# Mutational analysis of a nanobody against a histidine phosphatase family protein

The target is a histidine phosphatase family protein from Actinomycetota, possibly a single domain of it.

Target sequence: MTLYLVRHGSAGARDDSDPHDDDRPLDPIGHQQAERIRDWLVHESPVVVRSSPYRRCVQTVDPLAAALGLDVVVDERLAEGTPIEESWALVEELVTTTAVLCSHGDVIPELVSRAQRRGMVVPGKSGCSKGSVWALRHWDDRTFATGLYTPVRV

The binder is a 123-residue nanobody, numbered sequentially rather than by an antibody scheme.

Starting sequence: QVQLVESGGGLAKPGGSLRLSCVATGTISKIYDMGWYRQAPGKDRELVAEIEGNGDTDYADSVKGRFTISRDDAKNAVYLQMSDLKSEDTAVYYCNIDAKLYGSPSKEGDDYWGQGTRVTVSS

In silico complex, binder last:
């Protein structure tokens, strides 16, 4: 059972004059990252694909969900600014499945940091690039045994 | 707010070298990735090189072995050492960072871009 934490792909720059930043879509690089994530993670056979309600997050995992015949399930606990206790509770709900969670550059590092403070080993490098994937494995009632970071470059 | 100031562009001969610098100033709390993009006349903007906070680098195939990206987090700076320059390297080069700002409504980080510095390679 592996939990995949995906940061949404490249989505261009925030426009401070636009009050609807949650509607900002992936840019062409972000769409290529979504295709690469599909091509990789379809072979891991996830049974759950959940996403932040933000359009750029849904778009990042849409190709994967379509390839698996799954719906992307929107979950507010993955939204930008979500308190760690809410996002961690979602993680705990899904530890018995192979699942993909798409979220943001604030949520994902907090989840990884908590897992590490509880003993998760990261044998490689850490990061949170746009389109990157954390694979968290082997839940033990408190945390995961290992976490692996993979950037997705195009 | 954030300002990215590129420098180091200019005219070079084929086989020559240039070093681009970009310094980010402003209310920056954290920088995730830093990079260089370029845009030649009539072409789309393309990635040249990027460097993560962990030191990992990635390069466009057309510049591998000729260009080296580096960063200095104490200065909020990113550099591009360009060697063995070719006429096809002629473009406007843009600095990019993925950064969190103090007091920003964005909690996760956003892309910020410089105004660009022109590089011209001609015999």
């Amino acid at each position: 059972m592996t939990l995949y934490l995906v940061r949404h792909g490249s989505a261009g720059a925030r426009d401070d004059s636009d009050p609807h930043d949650d509607d900002r879509p992936l840019d062409p690089i972000g769409h290529q990252q979504a295709e690469r994530i599909r091509d990789w993670l379809v072979h891991e056979s996830p049974v759950v694909v959940r996403s932040s309600p933000y359009r750029r997050c849904v778009q990042t995992v849409d190709p994967l969900a379509a390839a698996l015949g799954l719906d992307v399930v929107v979950d507010e606990r993955l939204a930008e600014g979500t308190p760690i206790e809410e996002s961690w509770a979602l993680v705990e709900e899904l530890v018995t499945t192979t699942a993909v969670l798409c979220s943001h550059g604030d949520v994902i590092p907090e989840l990884v940091s908590r897992a590490q403070r509880r003993g998760m080993v990261v044998p490689g490098k850490s990061g949170c690039s746009k389109g990157s994937v954390w694979a968290l494995r082997h839940w033990d009632d408190r945390t995961f045994a290992t976490g692996l970071y993979t950037p997705v470059r195009v | 707010q954030v300002q990215l100031v590129e420098s180091g562009g200019g005219l070079a001969k084929p086989g020559g070298s240039l070093r681009l610098s970009c310094v980010a100033t402003g209310t920056i709390s954290k920088i995730y990735d830093m990079g260089w993009y370029r845009q030649a006349p009539g072409k789309d903007r393309e990635l040249v090189a990027e460097i993560e906070g962990n030191g990992d680098t990635d390069y466009a195939d057309s510049v591998k072995g000729r260009f080296t990206i580096s960063r200095d987090d104490a200065k909020n700076a990113v550099y591009l050492q360009m060697s063995d320059l070719k006429s096809e390297d002629t473009a406007v080069y843009y600095c990019n960072i993925d950064a969190k700002l103090y007091g920003s409504p964005s909690k996760e980080g956003d892309d910020y871009w410089g105004q660009g510095t022109r590089v011209t390679v001609s015999s």

The site on the target consists mostly of loops. It includes His8, His104, acidic Glu80 and many basic residues, among them Arg7, Arg56, Lys130 and Arg153. All structures and binding effects here are computed, and none is measured experimentally. Each mutant is compared with the parent sequence, the best design up to that point.

## 1. Mutant D56Y

The D56Y variant is predicted to bind about as strongly as the parent sequence, which is retained. In CDR2, Asp56 packs against target Lys125 and forms a salt bridge with it, whereas Tyr56 rests on target Pro151. The salt bridge may be dispensable, or the new packing may offset its loss.

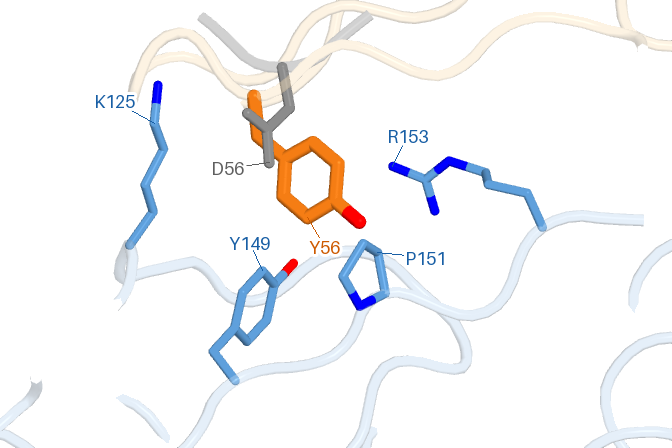
D56Y, with the old side chain gray, the new one orange, and target Lys125, Tyr149, Pro151 and Arg153 blue. In every panel, a dashed line is a polar contact in that particular model; a bond that most other predictions lack is treated as absent in the text.

## 2. Mutant D111E

D111E seems to diminish predicted affinity sharply and is discarded. Asp111 in CDR3 forms a salt bridge with target Lys130, while the mutant cannot be placed reliably on the target. Because the charge is unchanged, the extra methylene is the likely difficulty.

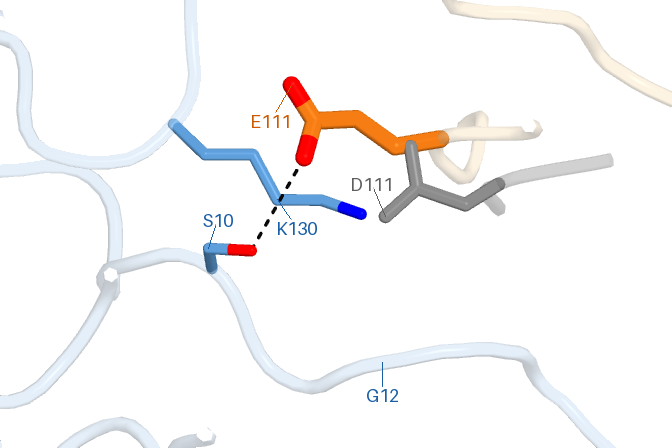
D111E beside target Ser10, Gly12 and Lys130.

## 3. Mutant E50V/E108D

Where E50V and E108D are made, computed affinity climbs, and this mutant becomes the parent sequence. In CDR2, Val50 replaces a salt bridge to target Arg153 with packing against the same residue. In CDR3, the shorter Asp108 keeps its bonds to target Arg7, His8 and His104 but no longer reaches Arg56. Binder Tyr37 also gains contact with target Ile29. This comparison cannot assign the gain to either mutation.

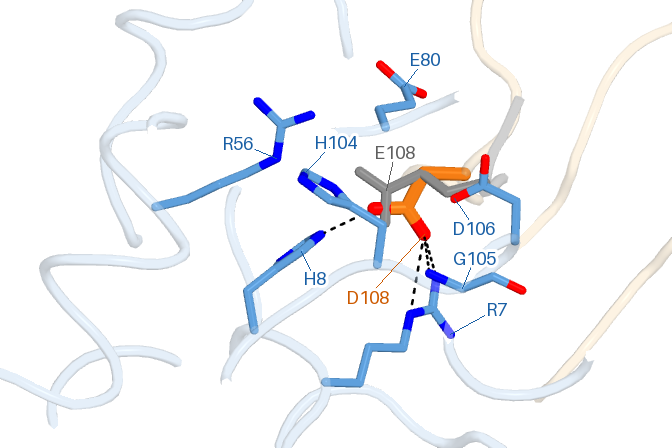
E108D among target Arg7, His8, Arg56, Glu80 and His104.

## 4. Mutant D56E/D110L

The D56E/D110L variant binds the target worse, by prediction, and is dropped. Binder residue 56 lies against target Lys125 before and after. Leu110 in CDR3 still touches target Arg14 but lacks the aspartate's salt bridges to Arg14 and Arg24. That loss is a plausible cause, although the mutations are not tested separately.

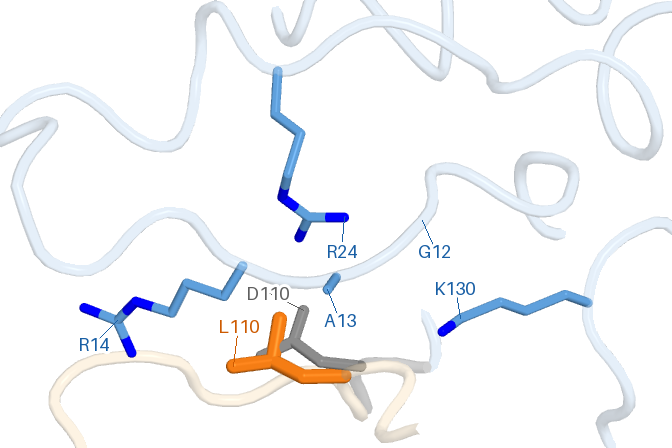
D110L near target Ala13, Arg14 and Arg24.

## 5. Mutant D56N/D98E

If we introduce D56N and D98E, we see much tighter modelled binding, and both join the parent sequence. Binder Asn56 stays against target Lys125 and adds a hydrogen bond to the Ser126 backbone. Glu98 in CDR3 keeps the salt bridge to target Arg7 but loses contact with Lys130.

Elsewhere, binder Asp58 gains a salt bridge to target Arg153, and binder Leu47 a backbone hydrogen bond with target Val154, while binder Tyr32 loses its bond to target Gly105. The benefit may come from either mutation or from this wider adjustment.

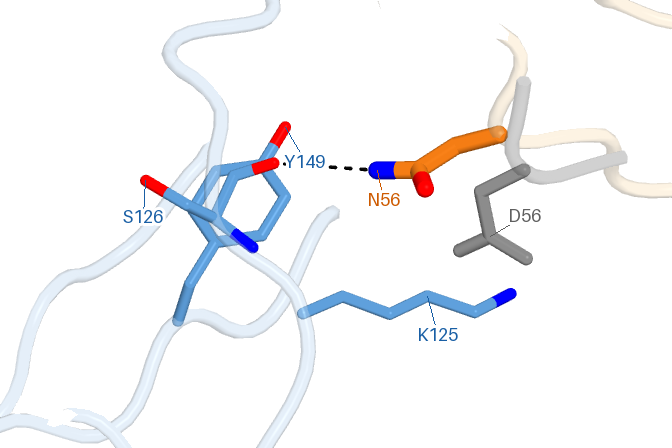
D56N with target Lys125, Ser126 and Tyr149.

## 6. Mutant D33N

The D33N variant is expected to bind far less strongly, so Asp33 stays in CDR1. Both side chains hydrogen-bond to target Ser129, but only aspartate forms a salt bridge with target Arg153. As the two are nearly the same size, charge appears to be what matters.

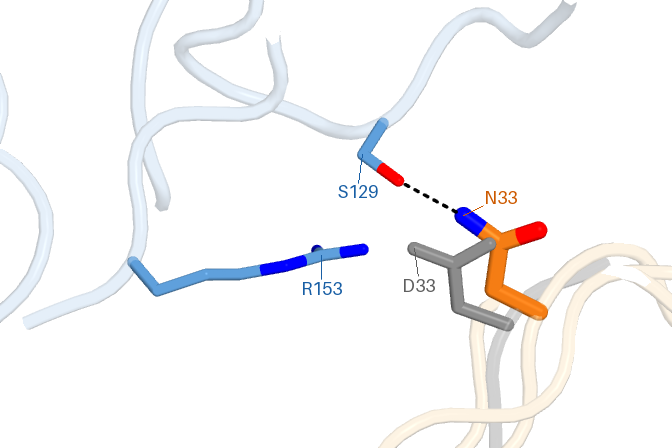
D33N with target Ser129 and Arg153.

## 7. Mutant D111Y

D111Y seems to reduce computed affinity greatly and is not kept. Binder Tyr111 preserves the backbone hydrogen bond with target Gly12 and the packing against Gly12 and Lys130. It loses the hydrogen bond to target Ser10 and the salt bridge to Lys130. Together with D111E, this suggests that the position needs both negative charge and a short side chain.

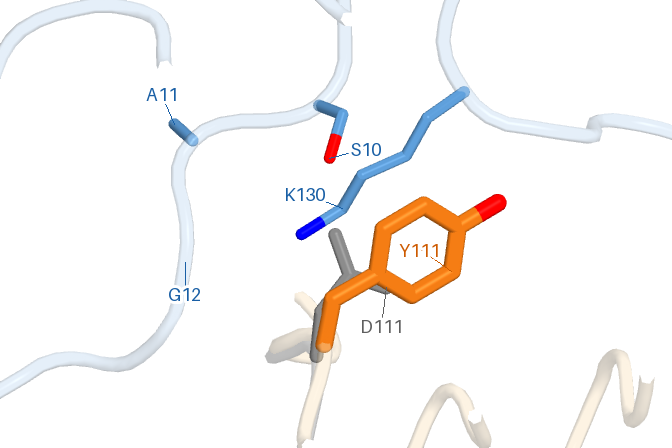
D111Y against target Ser10, Ala11, Gly12 and Lys130.

## 8. Mutant D33W/D108I

Where D33W and D108I are made, predicted affinity falls steeply, and the parent sequence stands. The mutations remove the carboxylates that pair binder Asp33 with target Arg153 and binder Asp108 with target Arg7. Hydrophobic groups probably suit these polar surroundings poorly, but the mutant yields no dependable complex to inspect.

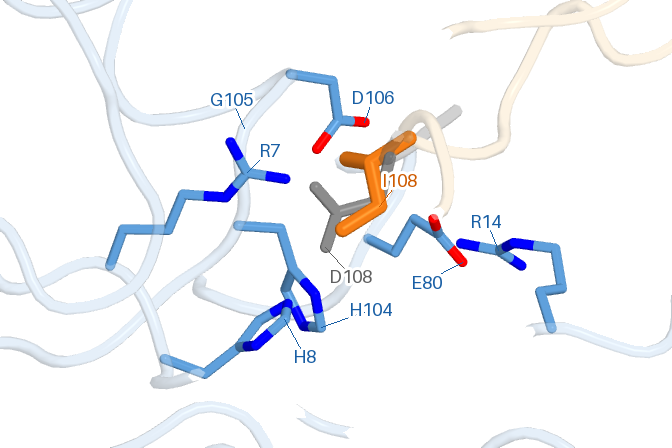
D108I among target Arg7, His8, Glu80 and His104.

## 9. Mutant V50L/N54R

The V50L/N54R variant binds the target worse in the calculations and is set aside. Binder Leu50 contacts target Arg153, as valine does. Binder Arg54 only grazes target Ser126, losing the asparagine's hydrogen bond to that backbone. The salt bridge from binder Asp33 to target Arg153 also disappears, and either loss could contribute.

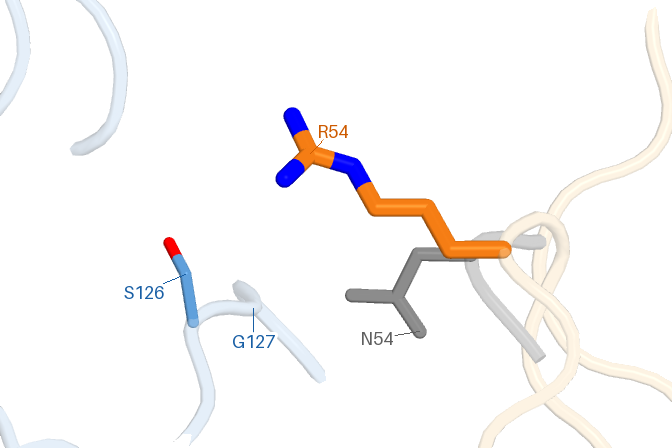
N54R near target Ser126 and Gly127.

## 10. Mutant Y112E

Introducing Y112E gives looser predicted binding, so Tyr112 remains in CDR3. The tyrosine lies against target Ala13, which glutamate hardly reaches. Binder Asp110 also loses its hydrogen bond to the target Arg14 backbone, and contacts gained elsewhere apparently do not compensate. Even at a basic site, this position seems to benefit more from packing than from another acid.

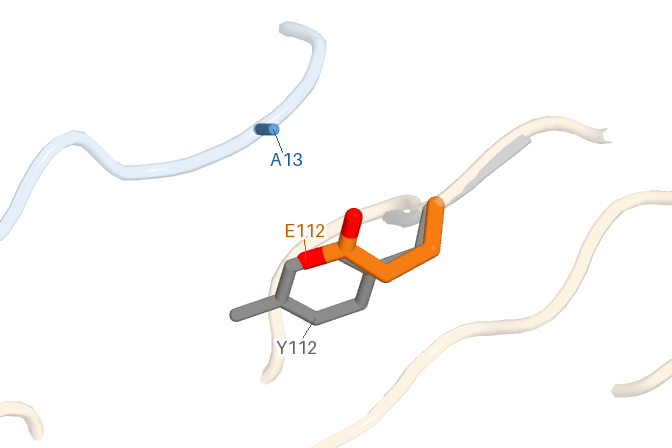
Y112E beside target Ala13.

## 11. Mutant D108K/D111L

The D108K/D111L variant is predicted to bind much less strongly and is rejected. No trustworthy bound arrangement emerges. Binder Lys108 would bring positive charge toward target Arg7, and binder Leu111 cannot reproduce the aspartate's polar bonds to target Ser10 and Lys130. Both changes are plausibly harmful.

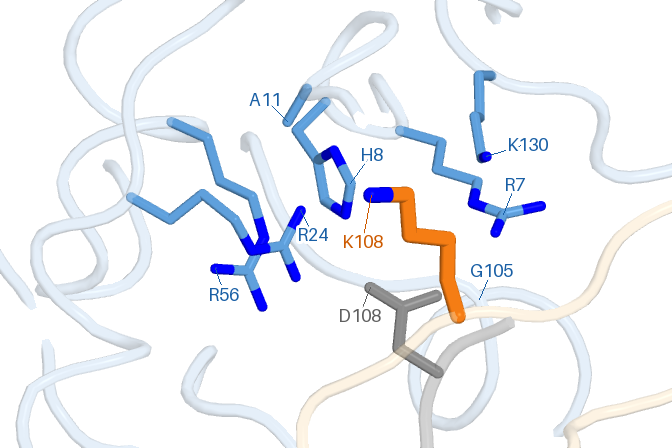
D108K with target Arg7, His8, Arg24, Arg56 and Lys130.

## 12. Mutant D108Y

D108Y appears to diminish modelled affinity severely, leaving the parent sequence unchanged. Binder Asp108 bonds to target Arg7, His8, His104 and the Gly105 backbone, whereas the mutant's placement is uncertain. This single mutation isolates position 108, where a bulky neutral ring probably cannot satisfy a network organized around a carboxylate.

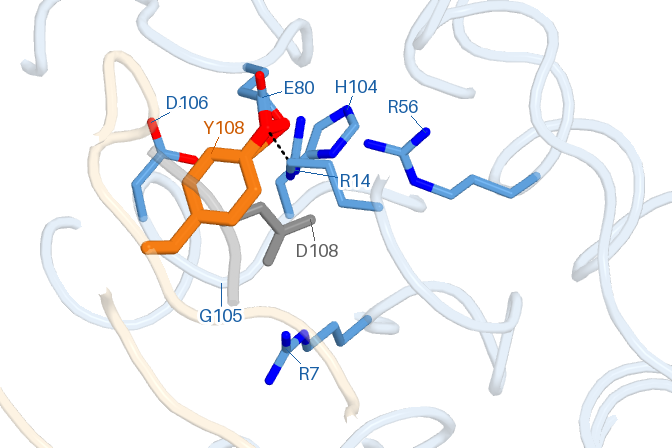
D108Y among target Arg7, Arg56, Glu80 and His104.

## 13. Mutant D58E/Y112N

Where D58E and Y112N are made, computed affinity drops sharply, and neither is kept. Glu58 in CDR2 retains both the packing and the salt bridge with target Arg153, while binder Asn112 makes little contact with target Ala13. The lost packing echoes Y112E, but the contacts do not explain so large a drop, particularly as binder Ser106 and Asp110 gain bonds to target Arg14.

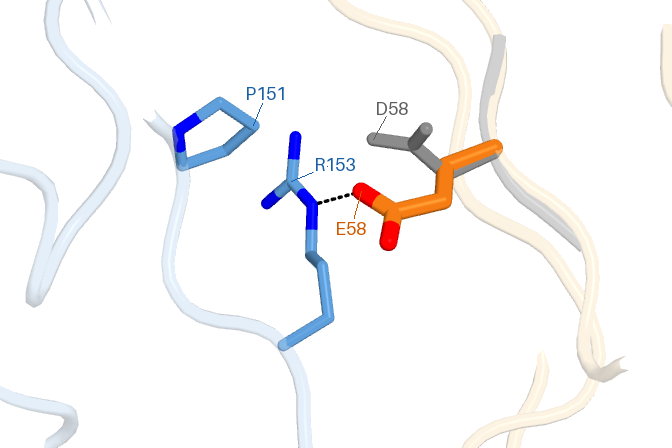
D58E beside target Pro151 and Arg153.

## 14. Mutant D108E

The D108E variant binds the target better, by prediction, and becomes the parent sequence. Restoring the binder's original glutamate recovers the salt bridge to target Arg56 while keeping the bonds to Arg7, His8, His104 and Gly105. Binder Glu98 also gains a salt bridge to target Lys130.

The longer reach probably helps, even though target Glu80 remains close with a like charge. This suggests that E50V drives the gain in mutant 3, although the sequence background differs.

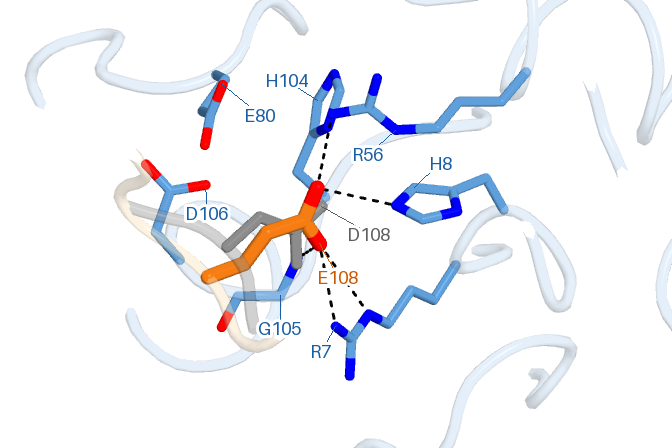
D108E with target Arg7, His8, Arg56, Glu80 and His104.

## 15. Mutant E108P/D111Y

If we introduce E108P and D111Y, we see far looser predicted binding, and the parent sequence is retained. The mutant has no reliable modelled complex. Proline removes the binder carboxylate that engages target Arg7 and Arg56, and it may distort CDR3. D111Y is already strongly unfavorable alone, so the proline's share is unknown.

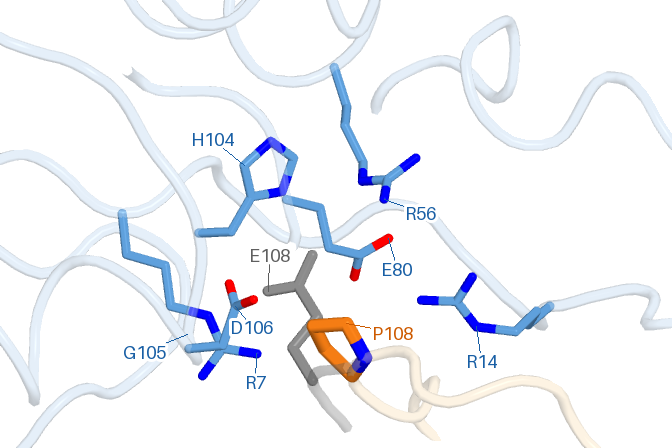
E108P near target Arg7, Arg56, Glu80 and His104.

## Final design and interface preferences

The best design is mutant 14, which differs from the start by E50V, D56N and D98E. It is predicted to bind far better than the starting nanobody, and its interface is modelled with confidence.

Final sequence: QVQLVESGGGLAKPGGSLRLSCVATGTISKIYDMGWYRQAPGKDRELVAVIEGNGNTDYADSVKGRFTISRDDAKNAVYLQMSDLKSEDTAVYYCNIEAKLYGSPSKEGDDYWGQGTRVTVSS

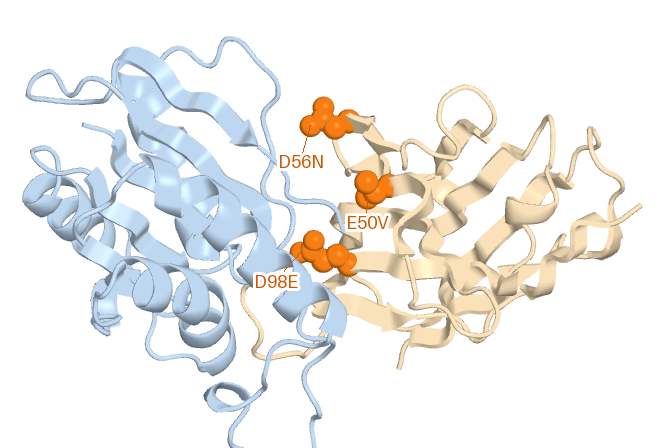
The final complex, with the target pale blue, the binder pale orange and the side chains that differ from the start as orange spheres.

The predictions favor binder carboxylates of particular lengths facing the target's basic residues. Glutamate is preferred at binder position 108, where it reaches target Arg7, Arg56, His8 and His104. Aspartate is preferred at binder position 111, facing target Ser10 and Lys130, and at position 33, facing target Ser129 and Arg153. Double mutants give less direct support for binder Glu98, Asp110 and Asp58.

Around these charges, the predictions favor neutral contacts: binder Tyr112 against target Ala13 and, again from double mutants, binder Val50 against target Arg153 and binder Asn54 and Asn56 bonded to the target Ser126 backbone. The binder changes to avoid are neutralizing Asp33, lengthening or neutralizing Asp111, replacing the acid at 108 with a bulky, nonpolar or basic residue, and exchanging Tyr112 for a smaller polar side chain.